# Side-chain swaps in a minibinder against a Beggiatoa ferredoxin

The target was the ferredoxin subunit of nitrite reductase and ring-hydroxylating dioxygenase from Beggiatoa.

Target sequence: MKTPEQWIKVCPSDALIDRRHIIKEVLYDNQPESIIICRFEGQCYAYINRCVHMPKRLNCEHDIIFDLSGKFLRCSMHGIIYTPDTGTSQSTMCNGEQLKAVKVTEKEGMIYLNDKHIHELTK

Starting minibinder sequence: DREILKEKVKDYIEIIEFDKKQGRKLRKKLKKASGKEEEKVRAKLVENRQFLEISLNNLKRYIERLLQ

Co-folded model of the target and the binder:
Amino acid sequence: MKTPEQWIKVCPSDALIDRRHIIKEVLYDNQPESIIICRFEGQCYAYINRCVHMPKRLNCEHDIIFDLSGKFLRCSMHGIIYTPDTGTSQSTMCNGEQLKAVKVTEKEGMIYLNDKHIHELTK
Amino acid sequence: DREILKEKVKDYIEIIEFDKKQGRKLRKKLKKASGKEEEKVRAKLVENRQFLEISLNNLKRYIERLLQ
């Protein structure tokens, strides 16, 4: 089965283990953007790497995104945590606000970004 | 790297200004709030102060590194 050519390869499925993440640099609506791709409880999720409180990268201070419990994604700036499966902020000020999800598909042992807003960075 | 430190300083100045503005909005909202709404606004103000404190500490640390 062939994947559409516009799909962006992220990594082989076995390279993204549970409670881990990968950062992929892309064009989002023709602007450079960072995407977080993570695996949580066997499933892949992807979000624009911008904190809901202030739009800075979640990994702006360090690249440890899952918190110690492995149950939340955590912004390295103020420590706001998010549910990995919905991107929902658990902070008081931003309670219920969500990271912006992007389409990710796992197929035939490979993980892809297949979101209409996302394209490969030009070389 | 001094360029990375300069960018960190710029970032935290922006973050602090944003958090100060959010605090002002919350305090205005507090003046009109009662009951459950008041409790929610007060909880947000507590968190706003914590974020501001973190950001100020980080700004201080980056400035100190630049001056060395």

All structures and effects described here came from computation, not from experiments.

## A43→L, E47→Y and N48→Y

All three swaps lay in the binder's second helix. E47 had rested against target S91, T92 and M93, hydrogen-bonding to the backbone of the latter two, while A43 and N48 only grazed that patch.

The design ranked far lower than the start and had no reliable pose. Losing the glutamate's hydrogen bonds may have contributed, as may the added bulk.

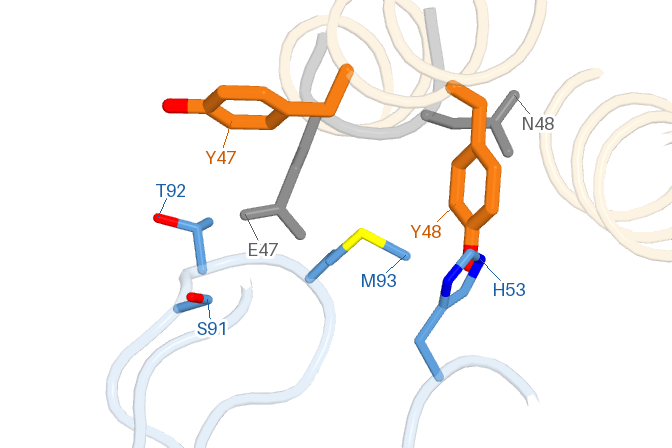
E47→Y and N48→Y near target S91, T92 and M93, with old side chains gray, new ones orange and target residues blue. Throughout, dashed lines are the polar contacts of just the one model drawn; the discussion ignores those that don't recur across predictions.

## E47→I, F51→V and I54→N

Here binder E47 changed along with F51, which had lain against target H53, H78, I80 and M93, and I54, which had touched target H78.

These swaps were predicted to diminish binding greatly, and no clear pose emerged. Valine probably could not fill the ring's space, and isoleucine could not supply glutamate's hydrogen bonds.

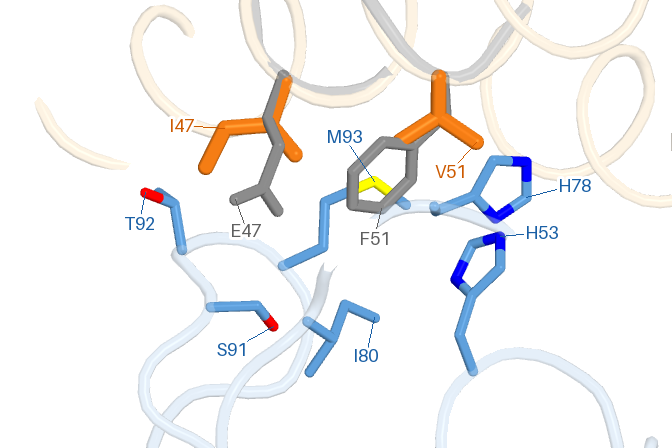
F51→V and E47→I, overlaid on the earlier pose, near target H53, H78, I80 and M93.

## Y12→K, I15→H, A43→Y and F51→W

On the binder's first helix, Y12 had hydrogen-bonded to target E61, and I15 had contacted target M54 and M77. Both changed, together with the peripheral A43 and the well-packed F51.

A large reduction in affinity was expected. With no dependable pose, the loss could not be traced to any one swap.

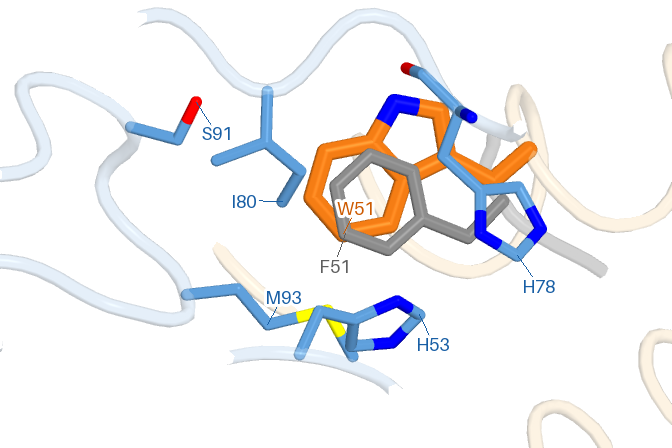
F51→W beside target H53, H78, I80 and M93.

## F51→E

A single swap put glutamate in place of the binder's phenylalanine among target H53, H78, I80 and M93.

It ranked far lower, and the binder could not be placed with confidence. This patch likely needed a broad nonpolar surface, and burying a carboxylate is costly because it must shed its water.

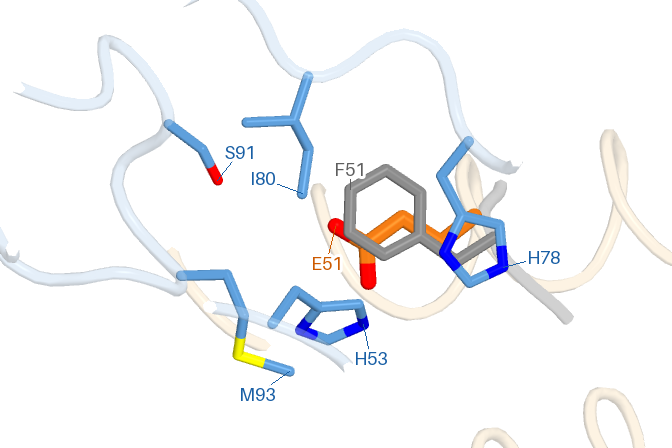
F51→E among target H53, H78, I80 and M93.

## Y12→R, F51→D and S55→D

Charged residues replaced binder F51 and two hydrogen-bonding residues: Y12, the partner of target E61, and S55, the partner of target H78.

Predicted binding diminished sharply, leaving no trustworthy pose. Given the result for F51→E, an acid at position 51 could have been enough, masking whatever the other swaps did.

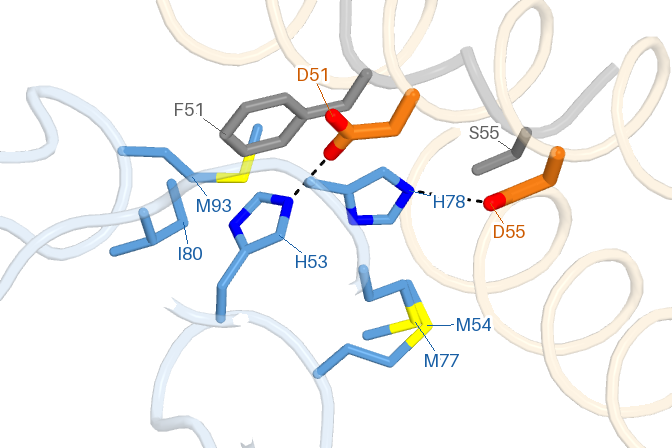
F51→D and S55→D near target H53, M77, H78 and I80.

## E14→D

Binder E14, on the first helix, had formed a salt bridge with target K56. Aspartate kept the charge on a shorter chain.

The ranking hardly moved, and the swap was not kept. D14 lost the bridge and merely brushed target M54, while binder R61 gained a bridge to target E61. Either the original bridge mattered little or the new one compensated.

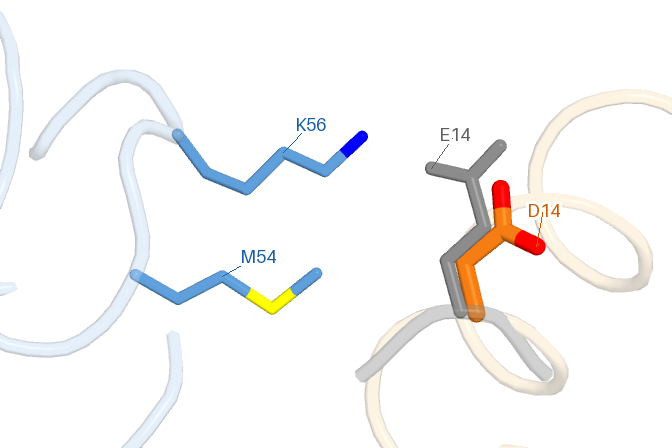
E14→D beside target M54 and K56.

## A43→N, K44→E and S55→M

On the binder's second helix, A43 had grazed target T92, K44 had leaned on target T92 and M93, and S55 had hydrogen-bonded to target H78.

Expected affinity was essentially unchanged, so the start remained the best design so far. Binder E44 still touched target M93, and binder M55 lay against target M77 and H78. That packing may have offset losses elsewhere, including binder D11's salt bridge.

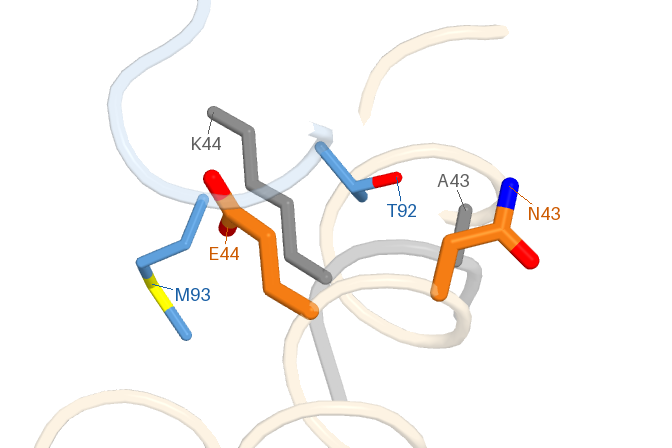
K44→E and A43→N near target T92 and M93.

## D11→L, I15→Y and N48→S

Binder D11 had paired with target K56, I15 had sat against target M54 and M77, and N48 had skimmed target M93.

This design ranked lower, without a convincing pose. Leucine could not form the salt bridge, and tyrosine may have crowded the methionines, but neither effect was isolated.

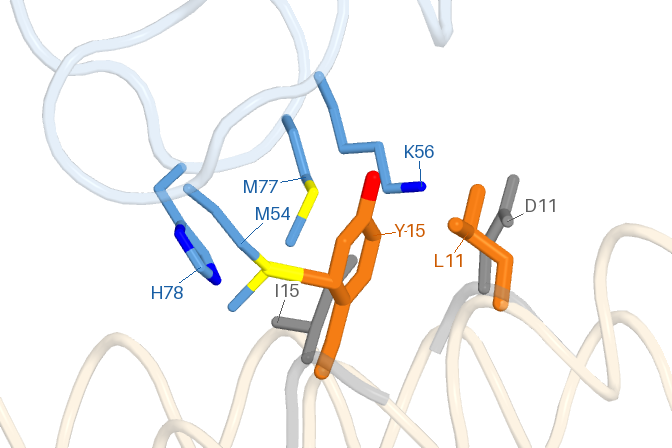
I15→Y and D11→L near target M54, K56 and M77.

## K8→V, A43→K and K44→E

Binder K8, on the first helix, had bonded to the backbone of target C60 and formed a salt bridge with target E61. Binder A43 and K44 had faced target T92.

The swaps were expected to reduce affinity greatly, and the pose was uncertain. Since K44→E had been tolerated earlier, suspicion fell on losing K8 or adding lysine at position 43.

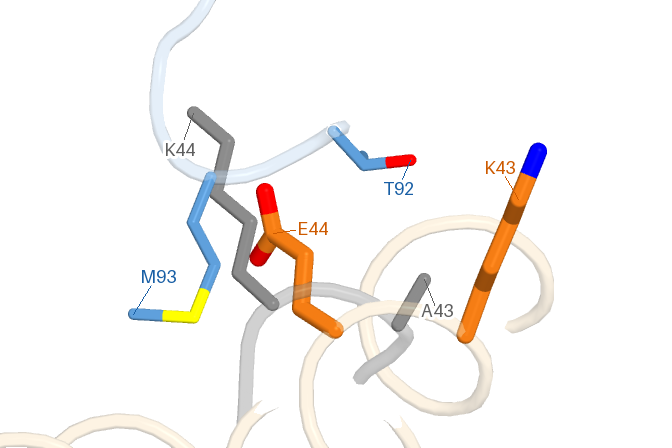
K44→E and A43→K beside target T92 and M93.

## I4→Y, I15→G and E47→I

Binder I4 had made no lasting contact, whereas I15 had touched target M54 and M77, and E47 had bonded to the target backbone at T92 and M93.

The result ranked far lower and gave no reliable pose. Replacing E47 had again accompanied a large loss, which suggested that its hydrogen bonds mattered.

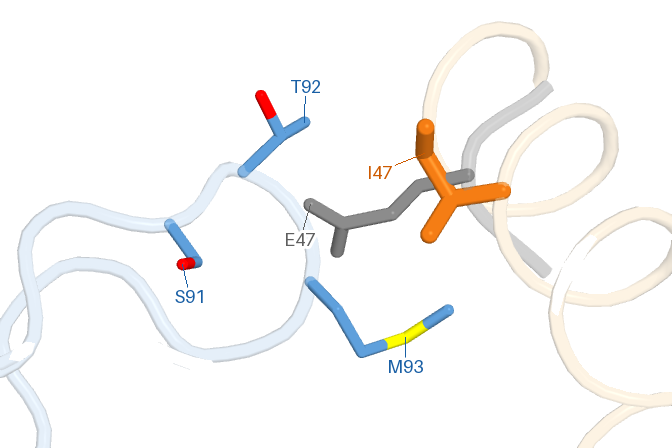
E47→I beside target S91, T92 and M93.

## E14→Y, N48→H, F51→M and S55→L

These swaps replaced the binder's links to target K56 (E14) and H78 (S55), its faint contact with target M93 (N48), and the F51 ring.

Binding was predicted to diminish steeply, with no clear pose. Flexible methionine may have been a poor substitute for a flat ring, although the other swaps clouded that reading.

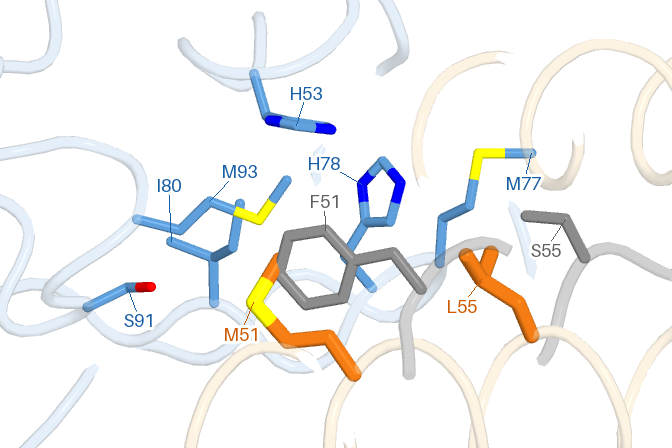
F51→M and S55→L near target H53, M77, H78 and I80.

## Y12→R

The only swap was arginine for binder Y12, which had lain against target E61 and hydrogen-bonded to it.

This was predicted to boost binding greatly, giving a new best design so far. R12 formed a salt bridge with target E61, packed against M77 and bonded to the backbone of S76 and M77. Binder K8 gave up its own bridge to target E61. Arginine's long, charged side chain apparently satisfied both the acid and the nearby backbone, a benefit probably hidden earlier by F51→D.

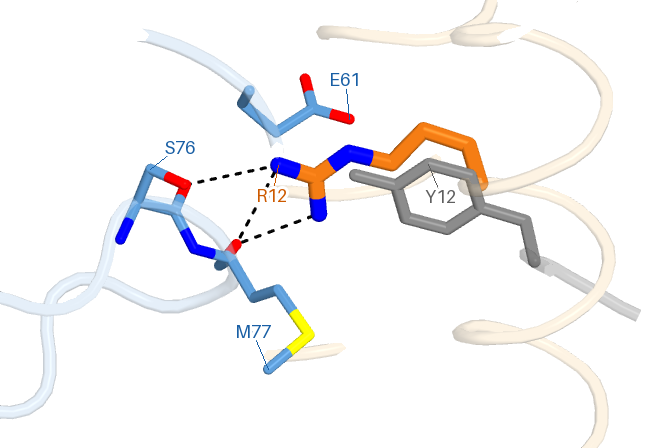
Y12→R with target E61, S76 and M77.

## D11→F, E47→V and N48→F

With R12 carried forward, three binder residues became nonpolar. D11 had paired with target K56 but sat near the like-charged target E61, E47 had held the target backbone, and N48 had grazed target M93.

The design ranked far lower and could not be posed reliably. Loss of E47's hydrogen bonds was once more a plausible cause.

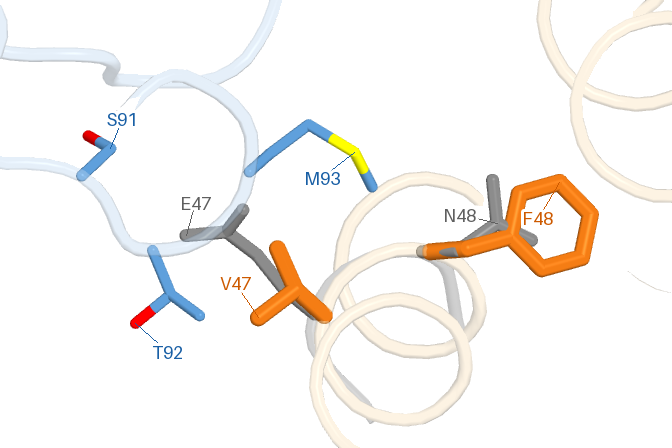
E47→V and N48→F near target S91, T92 and M93.

## D1→S, E7→R, D11→N and I15→G

Binder D1 and E7 had no stable contacts. D11 had sat near target K56 and E61, and I15 against target M54, K56, M77 and H78.

Together the swaps were expected to enhance affinity, and all were kept. N11 hydrogen-bonded to target K56 and E61 and touched M77, while G15 made only faint contact. The neutral amide plausibly relieved charge repulsion, though it was never tested alone. I15 was dispensable here, which pointed further toward E47→I in the earlier design containing G15.

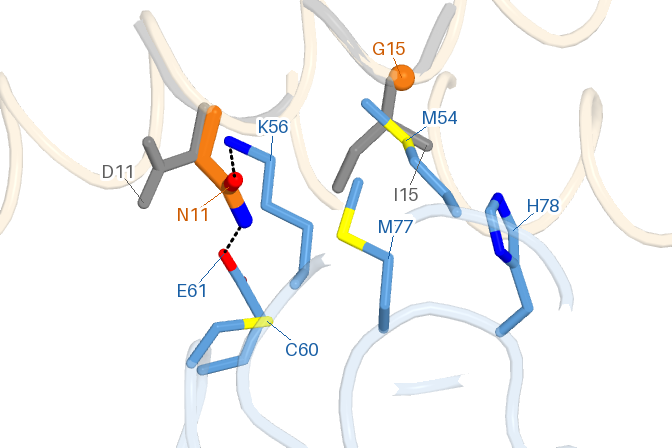
D11→N and I15→G near target M54, K56, E61 and M77.

## K8→R, F18→Y, L26→I and F51→W

Each swap was conservative. Binder K8 had contacted target E61, F18 target H53 and M54, L26 target M93, and F51 target H53, H78 and I80.

The combination ranked far lower than the best design so far. The new residues kept those contacts, and Y18 added a bond to the backbone of target H53. Binder N11 and K44 lost a little packing, but the contacts did not explain so large a drop.

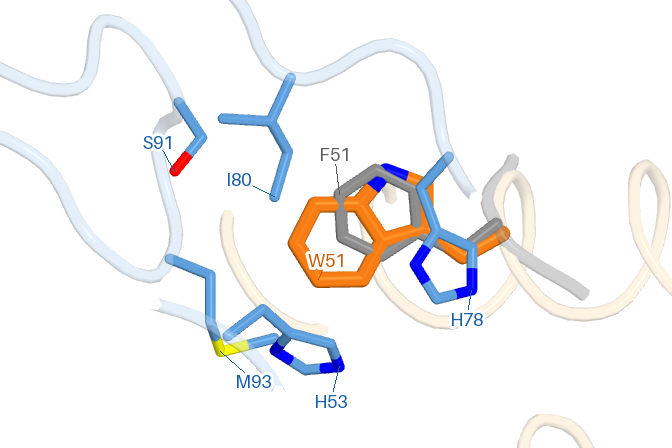
F51→W among target H53, H78, I80 and M93.

## K29→Q

Glutamine replaced K29, a residue of the binder's first helix with no persistent target contact.

Predicted binding stayed about level, and the swap was dropped. Q29 made no steady contact either, so this charge probably mattered little.

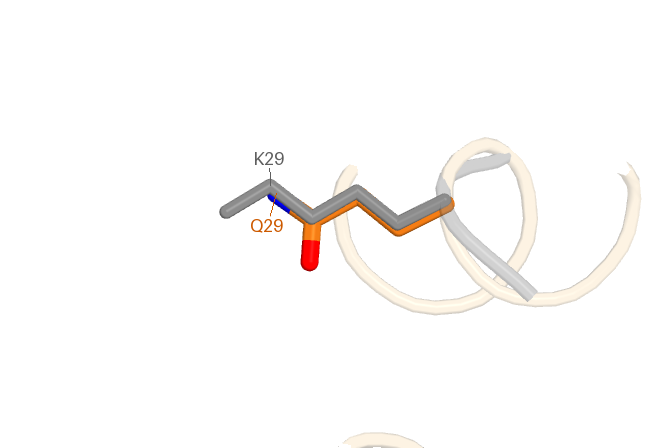
K29→Q, with no target residue close enough to show.

## L5→E, R12→Y, D19→H and S34→E

Binder R12, which had engaged target E61 and M77, reverted to tyrosine. D19 had hydrogen-bonded to target H53 and H78, while L5 and S34 had no regular partners.

Affinity was expected to be much reduced. Y12 hydrogen-bonded to target E61 but lacked the salt bridge and the M77 contacts, whereas H19 still touched both target histidines. The reversion was the likeliest cause, mirroring the gain from Y12→R alone.

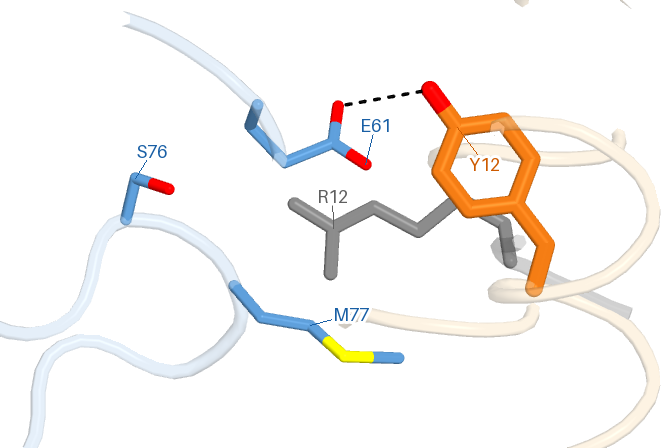
R12→Y with target E61, S76 and M77.

## K6→L, S34→G and S55→D

Binder K6, in the first helix, and S34, in the loop, had no steady contacts. S55 by now only brushed target M77 and H78.

The design ranked higher, and its swaps were kept. D55 hydrogen-bonded to target H78, while binder D19 lost its bond to target H53. The carboxylate may have suited the histidine better, although L6 and G34, still without contacts, could have helped through the fold.

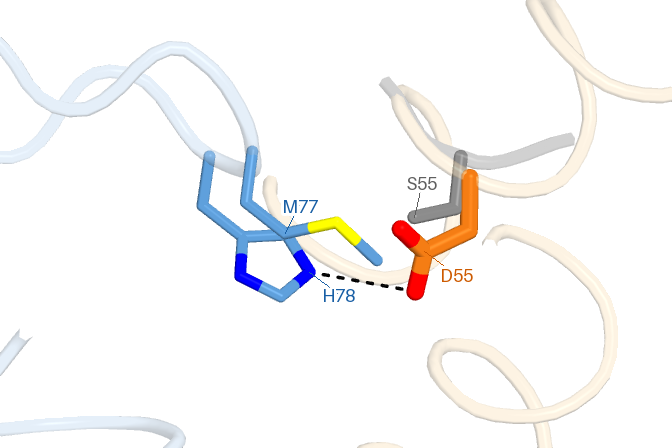
S55→D beside target M77 and H78.

## What the target wanted from a binder

That last design was the best overall and ranked far higher than the start. It carried D1→S, K6→L, E7→R, D11→N, Y12→R, I15→G, S34→G and S55→D.

Final sequence: SREILLRKVKNRIEGIEFDKKQGRKLRKKLKKAGGKEEEKVRAKLVENRQFLEIDLNNLKRYIERLLQ

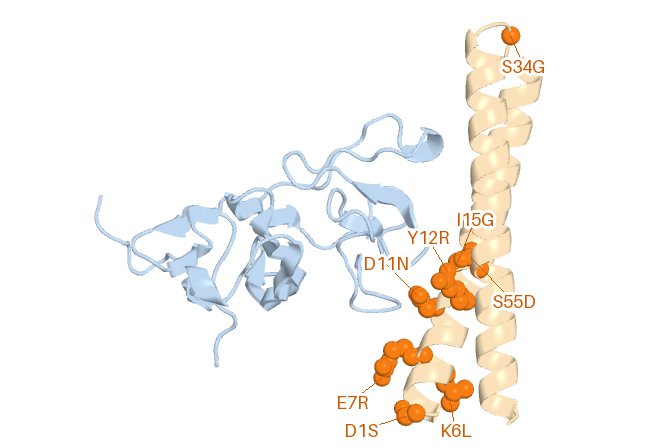
The final complex, with the target pale blue, the binder pale orange and side chains that differ from the start as orange spheres.

The predictions most clearly favored arginine at binder position 12, reaching target E61 and the M77 backbone, and phenylalanine at 51, against target H53, H78, I80 and M93. On evidence from combined swaps, they also favored glutamate at 47 for the target backbone at T92 and M93, a neutral amide at 11 between target K56 and E61, and aspartate at 55 beside target H78. Binder K8 and F18 stayed in the interface but were never tested alone, while positions 14, 15, 29 and 44 tolerated some change.

The predictions argued against an acid at position 51, a return to tyrosine at 12, and nonpolar or aromatic residues at 47. Every design that replaced binder E47 or F51 ranked far lower, even when all its swaps were conservative.